The binder covers a patch of ribosomal RNA large subunit methyltransferase H, from Bdellovibrionales, where several helices meet neighboring loops. A tryptophan and a cluster of methionines make much of this surface hydrophobic, with glutamates and an arginine adding charge.

Target sequence: MKFILYNLATAKEPWADEVSELYKKKISFFIPFDIQSLKAKKSAREDADFKRNEESELILKNINSDDYVVLFDERGSVLDSIQFSKKVENILGSSKKRAIFIIGGAFGVNEEVRKRADLKVALSPMVMNHLMAQAMSLEQIYRAFTIIKKIPYHNI

The starting design is a helical minibinder of 65 residues: MEEFFKEKPELFKAILEAFIRLVKRKGKVSEKSIKEFVEMMEFVKEVWPELYEKLKKRLIEALNS

A model of the two together, with the target as the first chain:
């Protein structure tokens, strides 16, 4: 099984890239892992509804029907690290070839993406910028593996 | 909310270390990166004052070296 993180971040900051590479290496110790930024190149309009649908179509185009899809979304379930690790463990025990973790853009995702998601999780009860959301998602995925493998990292 | 973030000191430390490396390299720190770092530090100060003091101490020591 392979894990892939998709995000719609258009901004690129060196600190976020450095943190992302750190966690990519840490997660790759446990499972084949990649981080892919999905960019909508045909941005003819600026209104939120158009951008949300354009980005959602891009997400869906990059998802296979047999993928397990996890959506990081403010409206998702608030899970502590133990609860999230159990979800990851269930994914690992599935017959799926890929698990796709999605961070939407500033405008969120449309209903088609929400319906496609097999699991919807809130990263934080607070609104975060997209680069911080990426860093948080990576930390949570890594922490889930440390709990599953019983490696001393989780402090509860 | 505080419990959610207090599980994750390594995240905030990793961000701090990345920011320190950027500050020490001339012409590598954007105004946006500085703003985002300050926002993170203010957040940590509000929800986890003990970690904030450790991060601040590490930052000051790094910038004085």
């Amino acid at each position: 099984m392979k894990f892939i993180l998709y995000n719609l971040a258009t901004a690129k900051e060196p600190w976020a890239d450095e943190v992302s590479e750190l966690y990519k290496k840490k997660i790759s110790f446990f499972i084949p892992f990649d981080i892919q930024s999905l960019k909508a190149k045909k941005s003819a309009r600026e209104d939120a509804d158009f951008k949300r649908n354009e980005e959602s179509e891009l997400i869906l185009k990059n998802i296979n029907s047999d993928d397990y899809v996890v959506l990081f979304d403010e409206r998702g379930s608030v899970l502590d690290s133990i609860q999230f690790s159990k979800k990851v463990e269930n994914i690992l025990g599935s017959s799926k070839k890929r698990a796709i973790f999605i961070i939407g853009g500033a405008f969120g995702v449309n209903e088609e993406v929400r319906k496609r998601a097999d699991l919807k999780v809130a990263l934080s009860p607070m609104v975060m910028n997209h680069l911080m959301a990426q860093a948080m998602s990576l930390e949570q995925i890594y922490r889930a593996f440390t709990i599953i493998k019983k490696i001393p990292y989780h402090n509860i | 909310m505080e419990e959610f973030f207090k599980e994750k000191p390594e995240l905030f430390k990793a961000i701090l270390e990345a920011f320190i490396r950027l500050v020490k390299r001339k012409g590598k720190v954007s105004e946006k990166s500085i703003k985002e770092f300050v926002e993170m530090m203010e957040f940590v100060k509000e929800v986890w004052p003990e970690l904030y003091e450790k991060l601040k101490k590490r930052l000051i020591e790094a910038l004085n070296s």

All structures and outcomes here come from computational predictions of the interface, and none has been measured. Each variant makes one substitution in the baseline, the best design up to that point.

## E to P at position 10

The predicted consequence of E to P at position 10 is preserved binding. In the binder's second helix, E10 forms a salt bridge with target R143 but also sits near the like-charged target E139. Proline gives up both interactions and keeps a contact with target Y153, so the lost attraction and repulsion may roughly cancel. The baseline keeps E10.

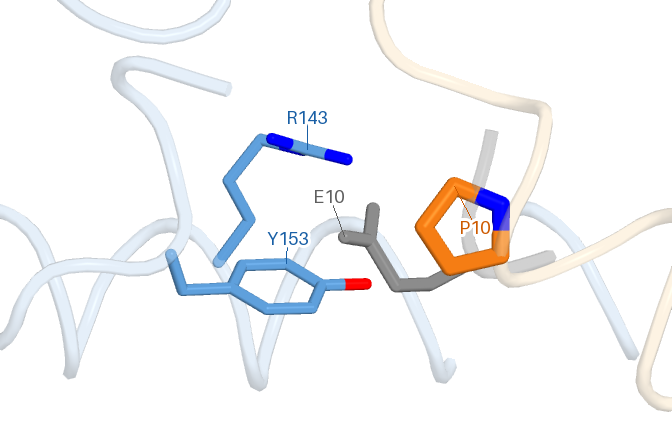
E to P at position 10 beside target R143 and Y153, with the old side chain in gray, the new one in orange and target residues in blue. Throughout, dashed lines are the polar contacts of just the one model drawn; a bond that most other predictions lack is treated as absent in the text.

## K to H at position 32

With K to H at position 32, the binder is expected to track the baseline closely. Both side chains rest against target E13 from the third helix. Nearby, binder E36 trades a hydrogen bond to target W15 for contact with target L131. The substitution is not kept.

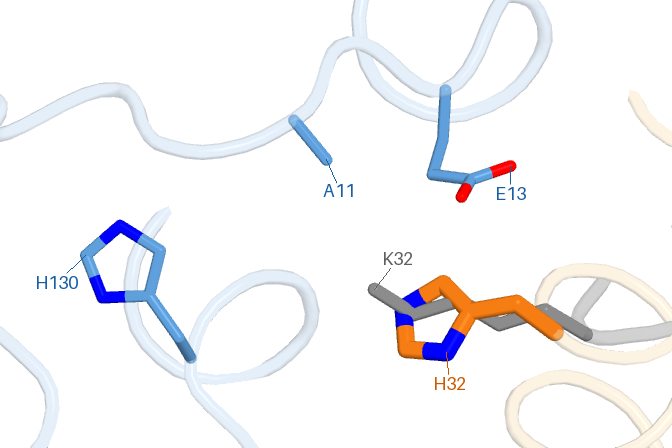
K to H at position 32, with target A11, E13 and H130.

## A to Y at position 14

In simulations of the complex, the variant with A to Y at position 14 binds about as favorably as the baseline. The alanine, in the second helix, only grazes target V19 and L22, while tyrosine lies against target L22, Y23 and K26. Binder L11 meanwhile loses contact with target E139. A larger footprint need not mean a better design, and A14 stays.

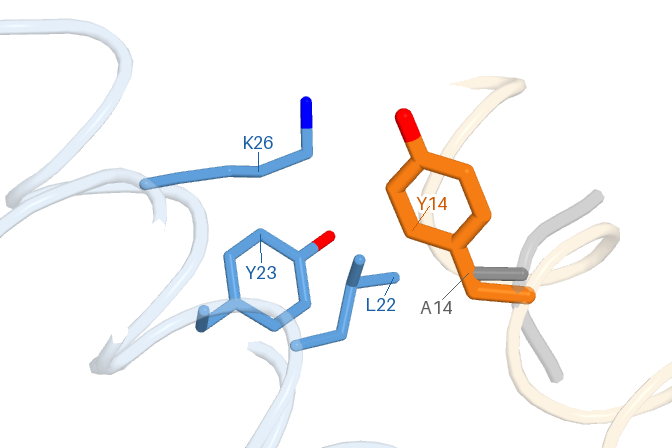
A to Y at position 14, with target L22, Y23 and K26.

## I to L at position 15

With I to L at position 15, predicted affinity rises above the baseline. Isoleucine in this second-helix position contacts target W15 and M132. Leucine keeps W15, adds a backbone hydrogen bond to it, and reaches target L131 and A135 in place of M132.

Binder A14, A18 and F19 also gain contacts with target Y23, V19 and W15 respectively, although binder E7 and K8 lose some of theirs. Leucine branches farther from the backbone than isoleucine, which may let the helix settle better on this hydrophobic surface. This variant becomes the baseline.

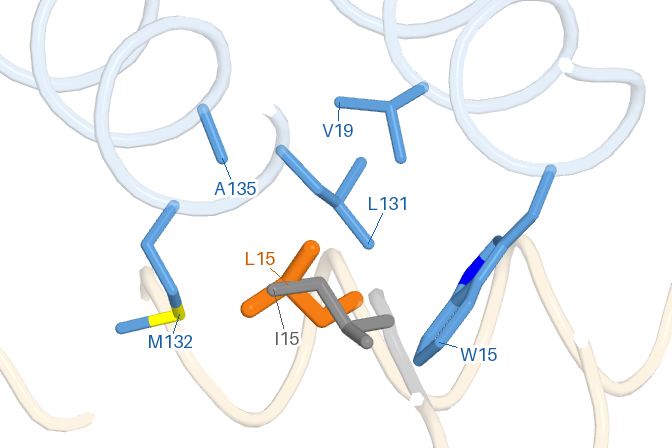
I to L at position 15, with target W15, V19, L131, M132 and A135.

## F to I at position 4

In silico, F to I at position 4 should leave affinity about the same. From the first helix, phenylalanine lies across target L123, S124, P125 and M136, whereas isoleucine just brushes L123. Binder E7 regains a hydrogen bond to target S81, which may offset the lost packing. The baseline retains F4.

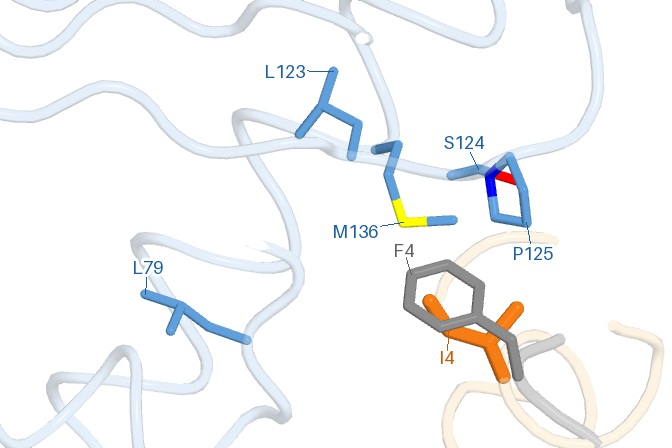
F to I at position 4, with target L79, L123, S124, P125 and M136.

## K to Y at position 26

The computed consequence of K to Y at position 26 is greatly weakened binding. This second-helix lysine has no lasting contact with the target, and the tyrosine variant cannot be placed reliably in the complex. The contacts do not explain the drop, and the substitution is discarded.

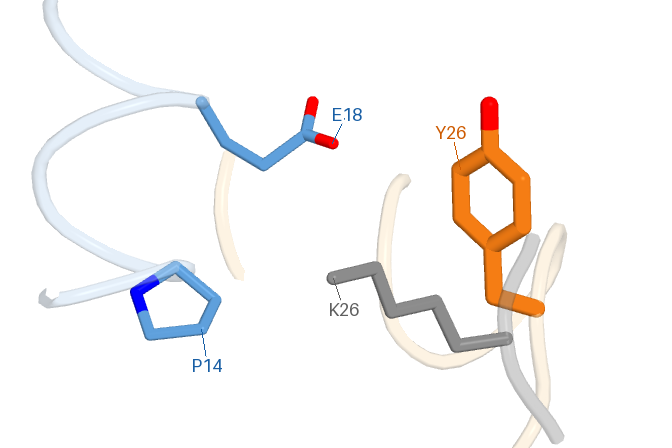
K to Y at position 26, with the variant laid onto the earlier design's pose near target P14 and E18.

## E to Y at position 10

Carrying E to Y at position 10, the binder is predicted to stay close to the baseline. Like proline, tyrosine touches target Y153 and loses both the salt bridge to target R143 and the repulsion from target E139. The binder gains contacts with target methionines, while its A14 and A18 lose contacts. Position 10 appears tolerant, and the baseline is unchanged.

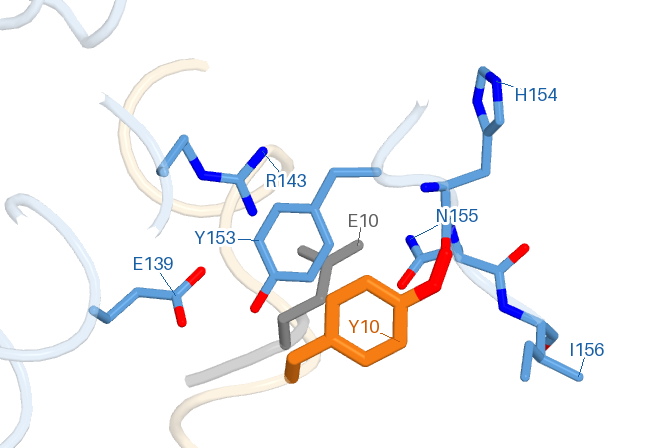
E to Y at position 10, with target residues including E139, R143, Y153 and N155.

## R to A at position 21

In the modelled complex, the variant with R to A at position 21 binds less favorably than the baseline. The second-helix arginine only skims target E18 and L22 in the baseline, though it forms a salt bridge with E18 in the starting design. With alanine, the binder's placement is uncertain. Losing a positive charge near that glutamate is a plausible cause, and R21 stays.

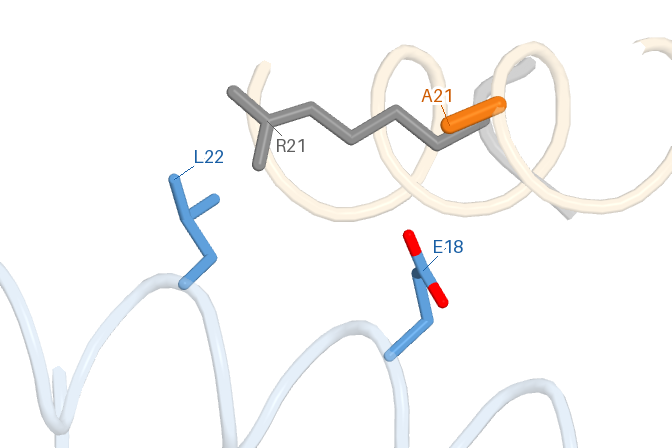
R to A at position 21, with target E18 and L22.

## W to Y at position 48

With W to Y at position 48, computed affinity probably stays level with the baseline. Neither aromatic side chain makes a consistent target contact from this loop, which fits the lack of effect. The substitution is not carried forward.

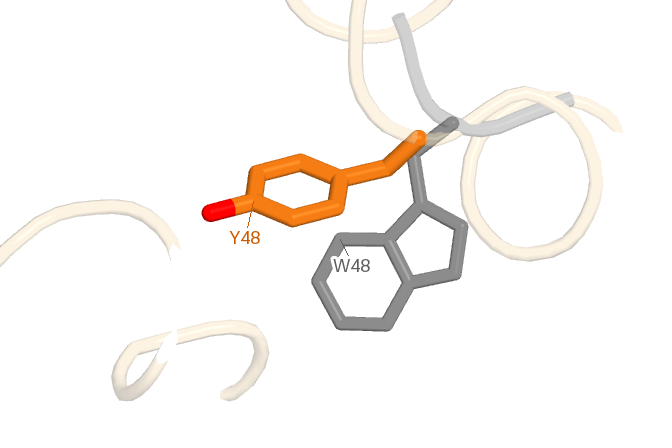
W to Y at position 48, with no target residue close enough to be drawn.

## F to I at position 19

In silico, F to I at position 19 should lower affinity sharply. Binder F19, in the second helix, rests against target W15, and the isoleucine variant has no dependable bound arrangement. A shorter, branched side chain may be unable to replace the broad ring against tryptophan, or may support the binder's own fold less well. F19 remains.

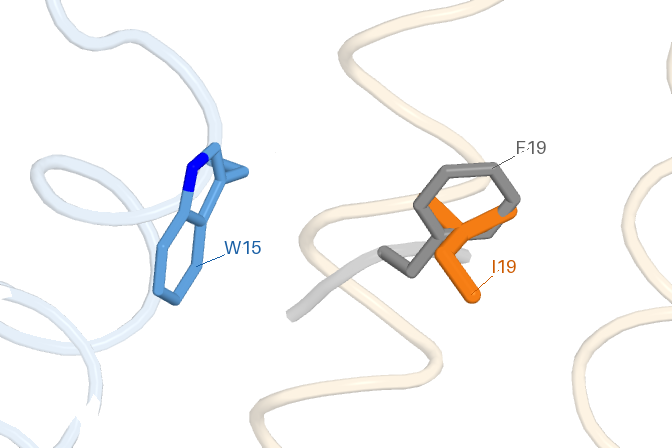
F to I at position 19, with target W15.

## A to Y at position 18

The predicted result of A to Y at position 18 is much weaker binding. Alanine sits directly against target E18 and V19, and with tyrosine the binder cannot be positioned with confidence. The likely problem is space: a bulky ring here could hold the second helix away from the target. The baseline keeps A18.

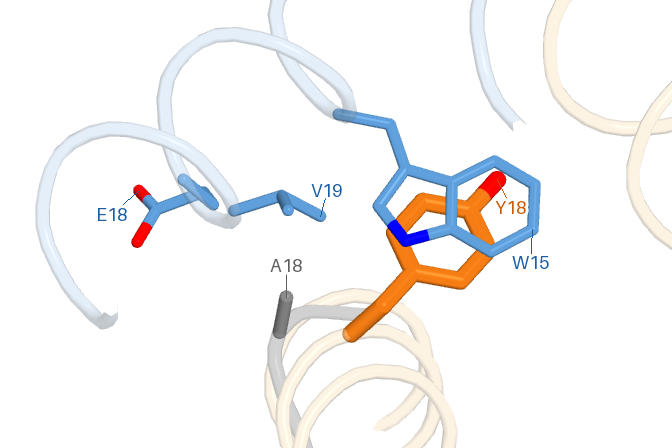
A to Y at position 18, with the variant laid onto the earlier design's pose beside target W15, E18 and V19.

## R to K at position 25

With R to K at position 25 included, the binder is expected to perform much like the baseline. The second-helix arginine forms a salt bridge with target E18, while lysine keeps the charge without holding any target contact. Binder E7 picks up a hydrogen bond to target S81. This particular salt bridge seems dispensable, but with no clear gain, R25 stays.

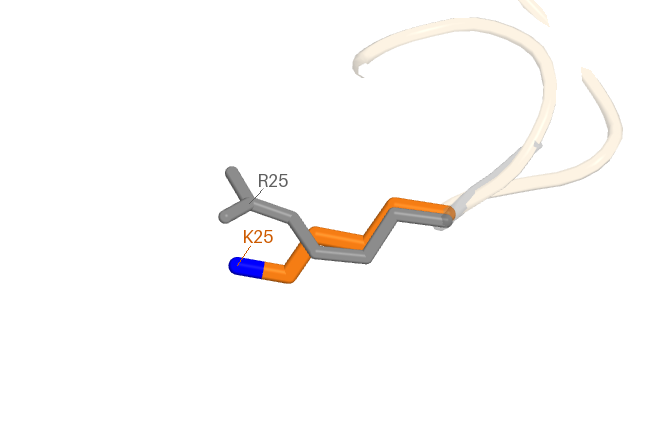
R to K at position 25, with the old binder laid onto the new pose and no target residue near enough to be drawn.

## E to W at position 36

In simulations, the variant with E to W at position 36 binds about as well as the baseline. The third-helix glutamate touches target W15 and lies near the like-charged target E13. Tryptophan removes that repulsion and contacts target E13, N129 and L131. It no longer touches W15, however, and binder L15 loses L131, so the changes may balance. The substitution is set aside.

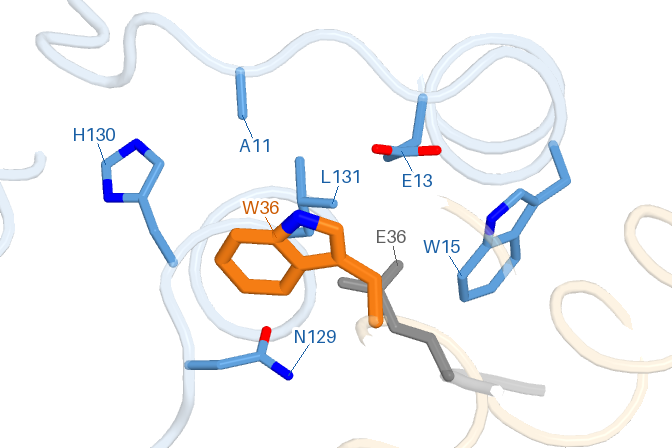
E to W at position 36, with target residues including E13, W15, N129 and L131.

## S to T at position 33

With S to T at position 33, predicted affinity climbs above the baseline. Serine, in the third helix, hardly reaches target W15, while threonine sits against it. The extra methyl group probably fills a small gap while preserving the hydroxyl. Binder L15 also gains target M132, though binder F4 and F5 lose target L123 and M136 respectively. The new baseline carries both L15 and T33.

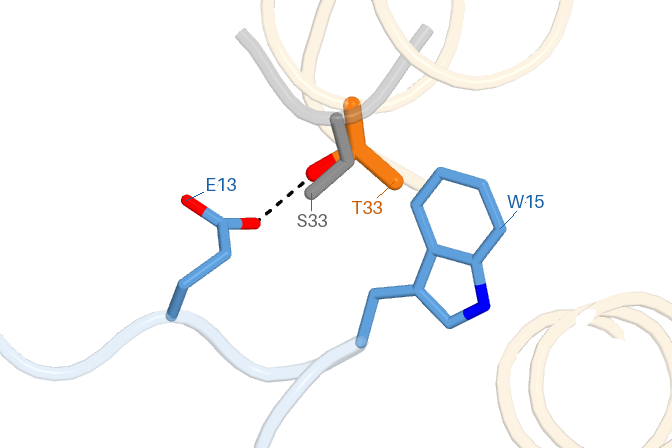
S to T at position 33, with target E13 and W15.

## F to I at position 4, alongside T33

In silico, F to I at position 4 should make little difference to the affinity of this baseline either. Isoleucine keeps phenylalanine's contacts with target S124 and P125 but loses M136, and binder R25 gains a salt bridge with target E21. An aromatic ring appears optional here. The baseline is unchanged.

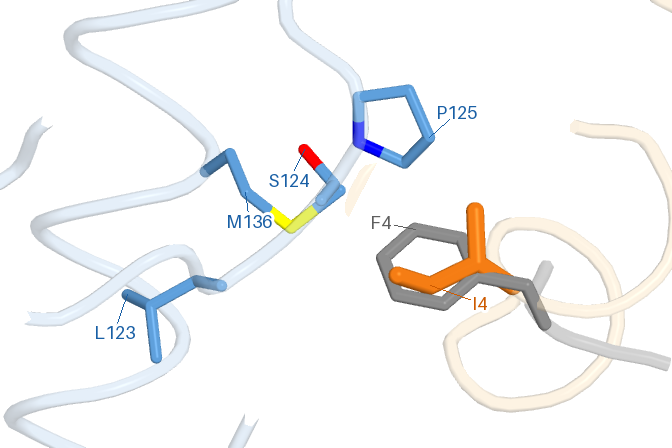
F to I at position 4, with target L123, S124, P125 and M136.

## P to E at position 9

The computed consequence of P to E at position 9 is greatly strengthened binding. At the start of the second helix, proline makes only glancing contact with target N155, and glutamate has no stable target contact.

The changes lie nearby. Binder M1 gains target P125, binder F4 trades target M136 for L123, and binder F5 trades target M126 for S124. Binder E10 also no longer sits close to target E139. Removing proline's backbone constraint may let this end of the binder reseat, but the contacts alone do not explain so large a gain. The substitution is kept.

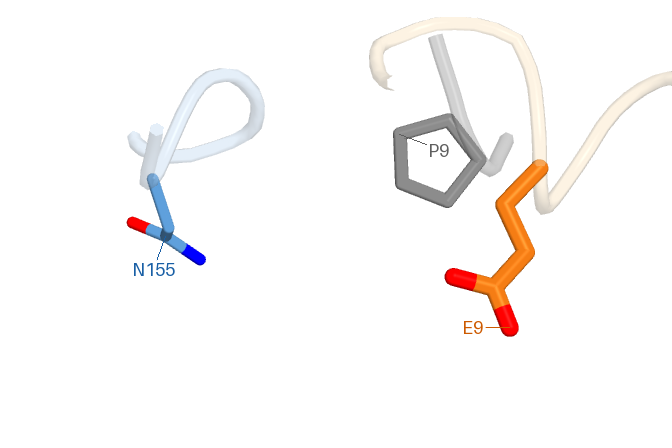
P to E at position 9, with target N155.

## What this target wants from a binder

The best design combines P to E at position 9, I to L at position 15 and S to T at position 33. It is predicted to bind far better than the start, with a confidently modelled interface.

Final sequence: MEEFFKEKEELFKALLEAFIRLVKRKGKVSEKTIKEFVEMMEFVKEVWPELYEKLKKRLIEALNS

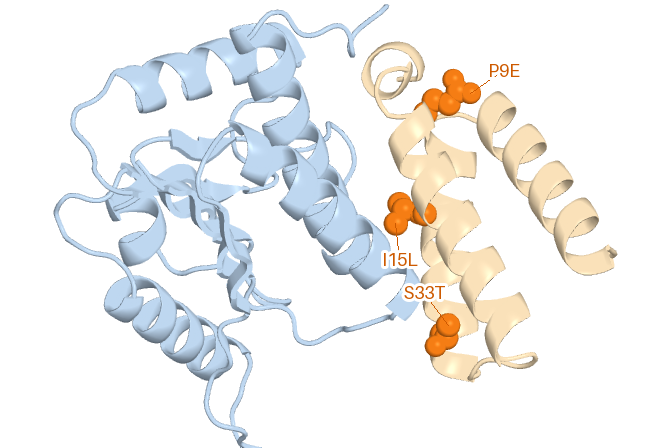
The whole final complex, with the target in pale blue, the binder in pale orange and the side chains that differ from the start as orange spheres.

The predictions favor close hydrophobic packing around target W15. On the binder, that means leucine at 15, phenylalanine at 19, threonine at 33 and a small alanine at 18. Binder L22, F37 and M40 also touch W15, while binder L11, F12 and F43 cover target methionines, although no variant tests these positions.

Among the polar contacts, the predictions favor keeping arginine at 21 opposite target E18. The final model also pairs binder E7 with target R143, binder K8 with target E139, and binder K32 and T33 with target E13. At binder position 9, glutamate is strongly preferred to proline, apparently for indirect reasons.

Binder positions 4, 10, 14, 25, 32, 36 and 48 accept the substitutions tried with little predicted change. The predictions argue against bulk at 18, replacing the ring at 19 with isoleucine, trimming 21 to alanine, and placing tyrosine at 26.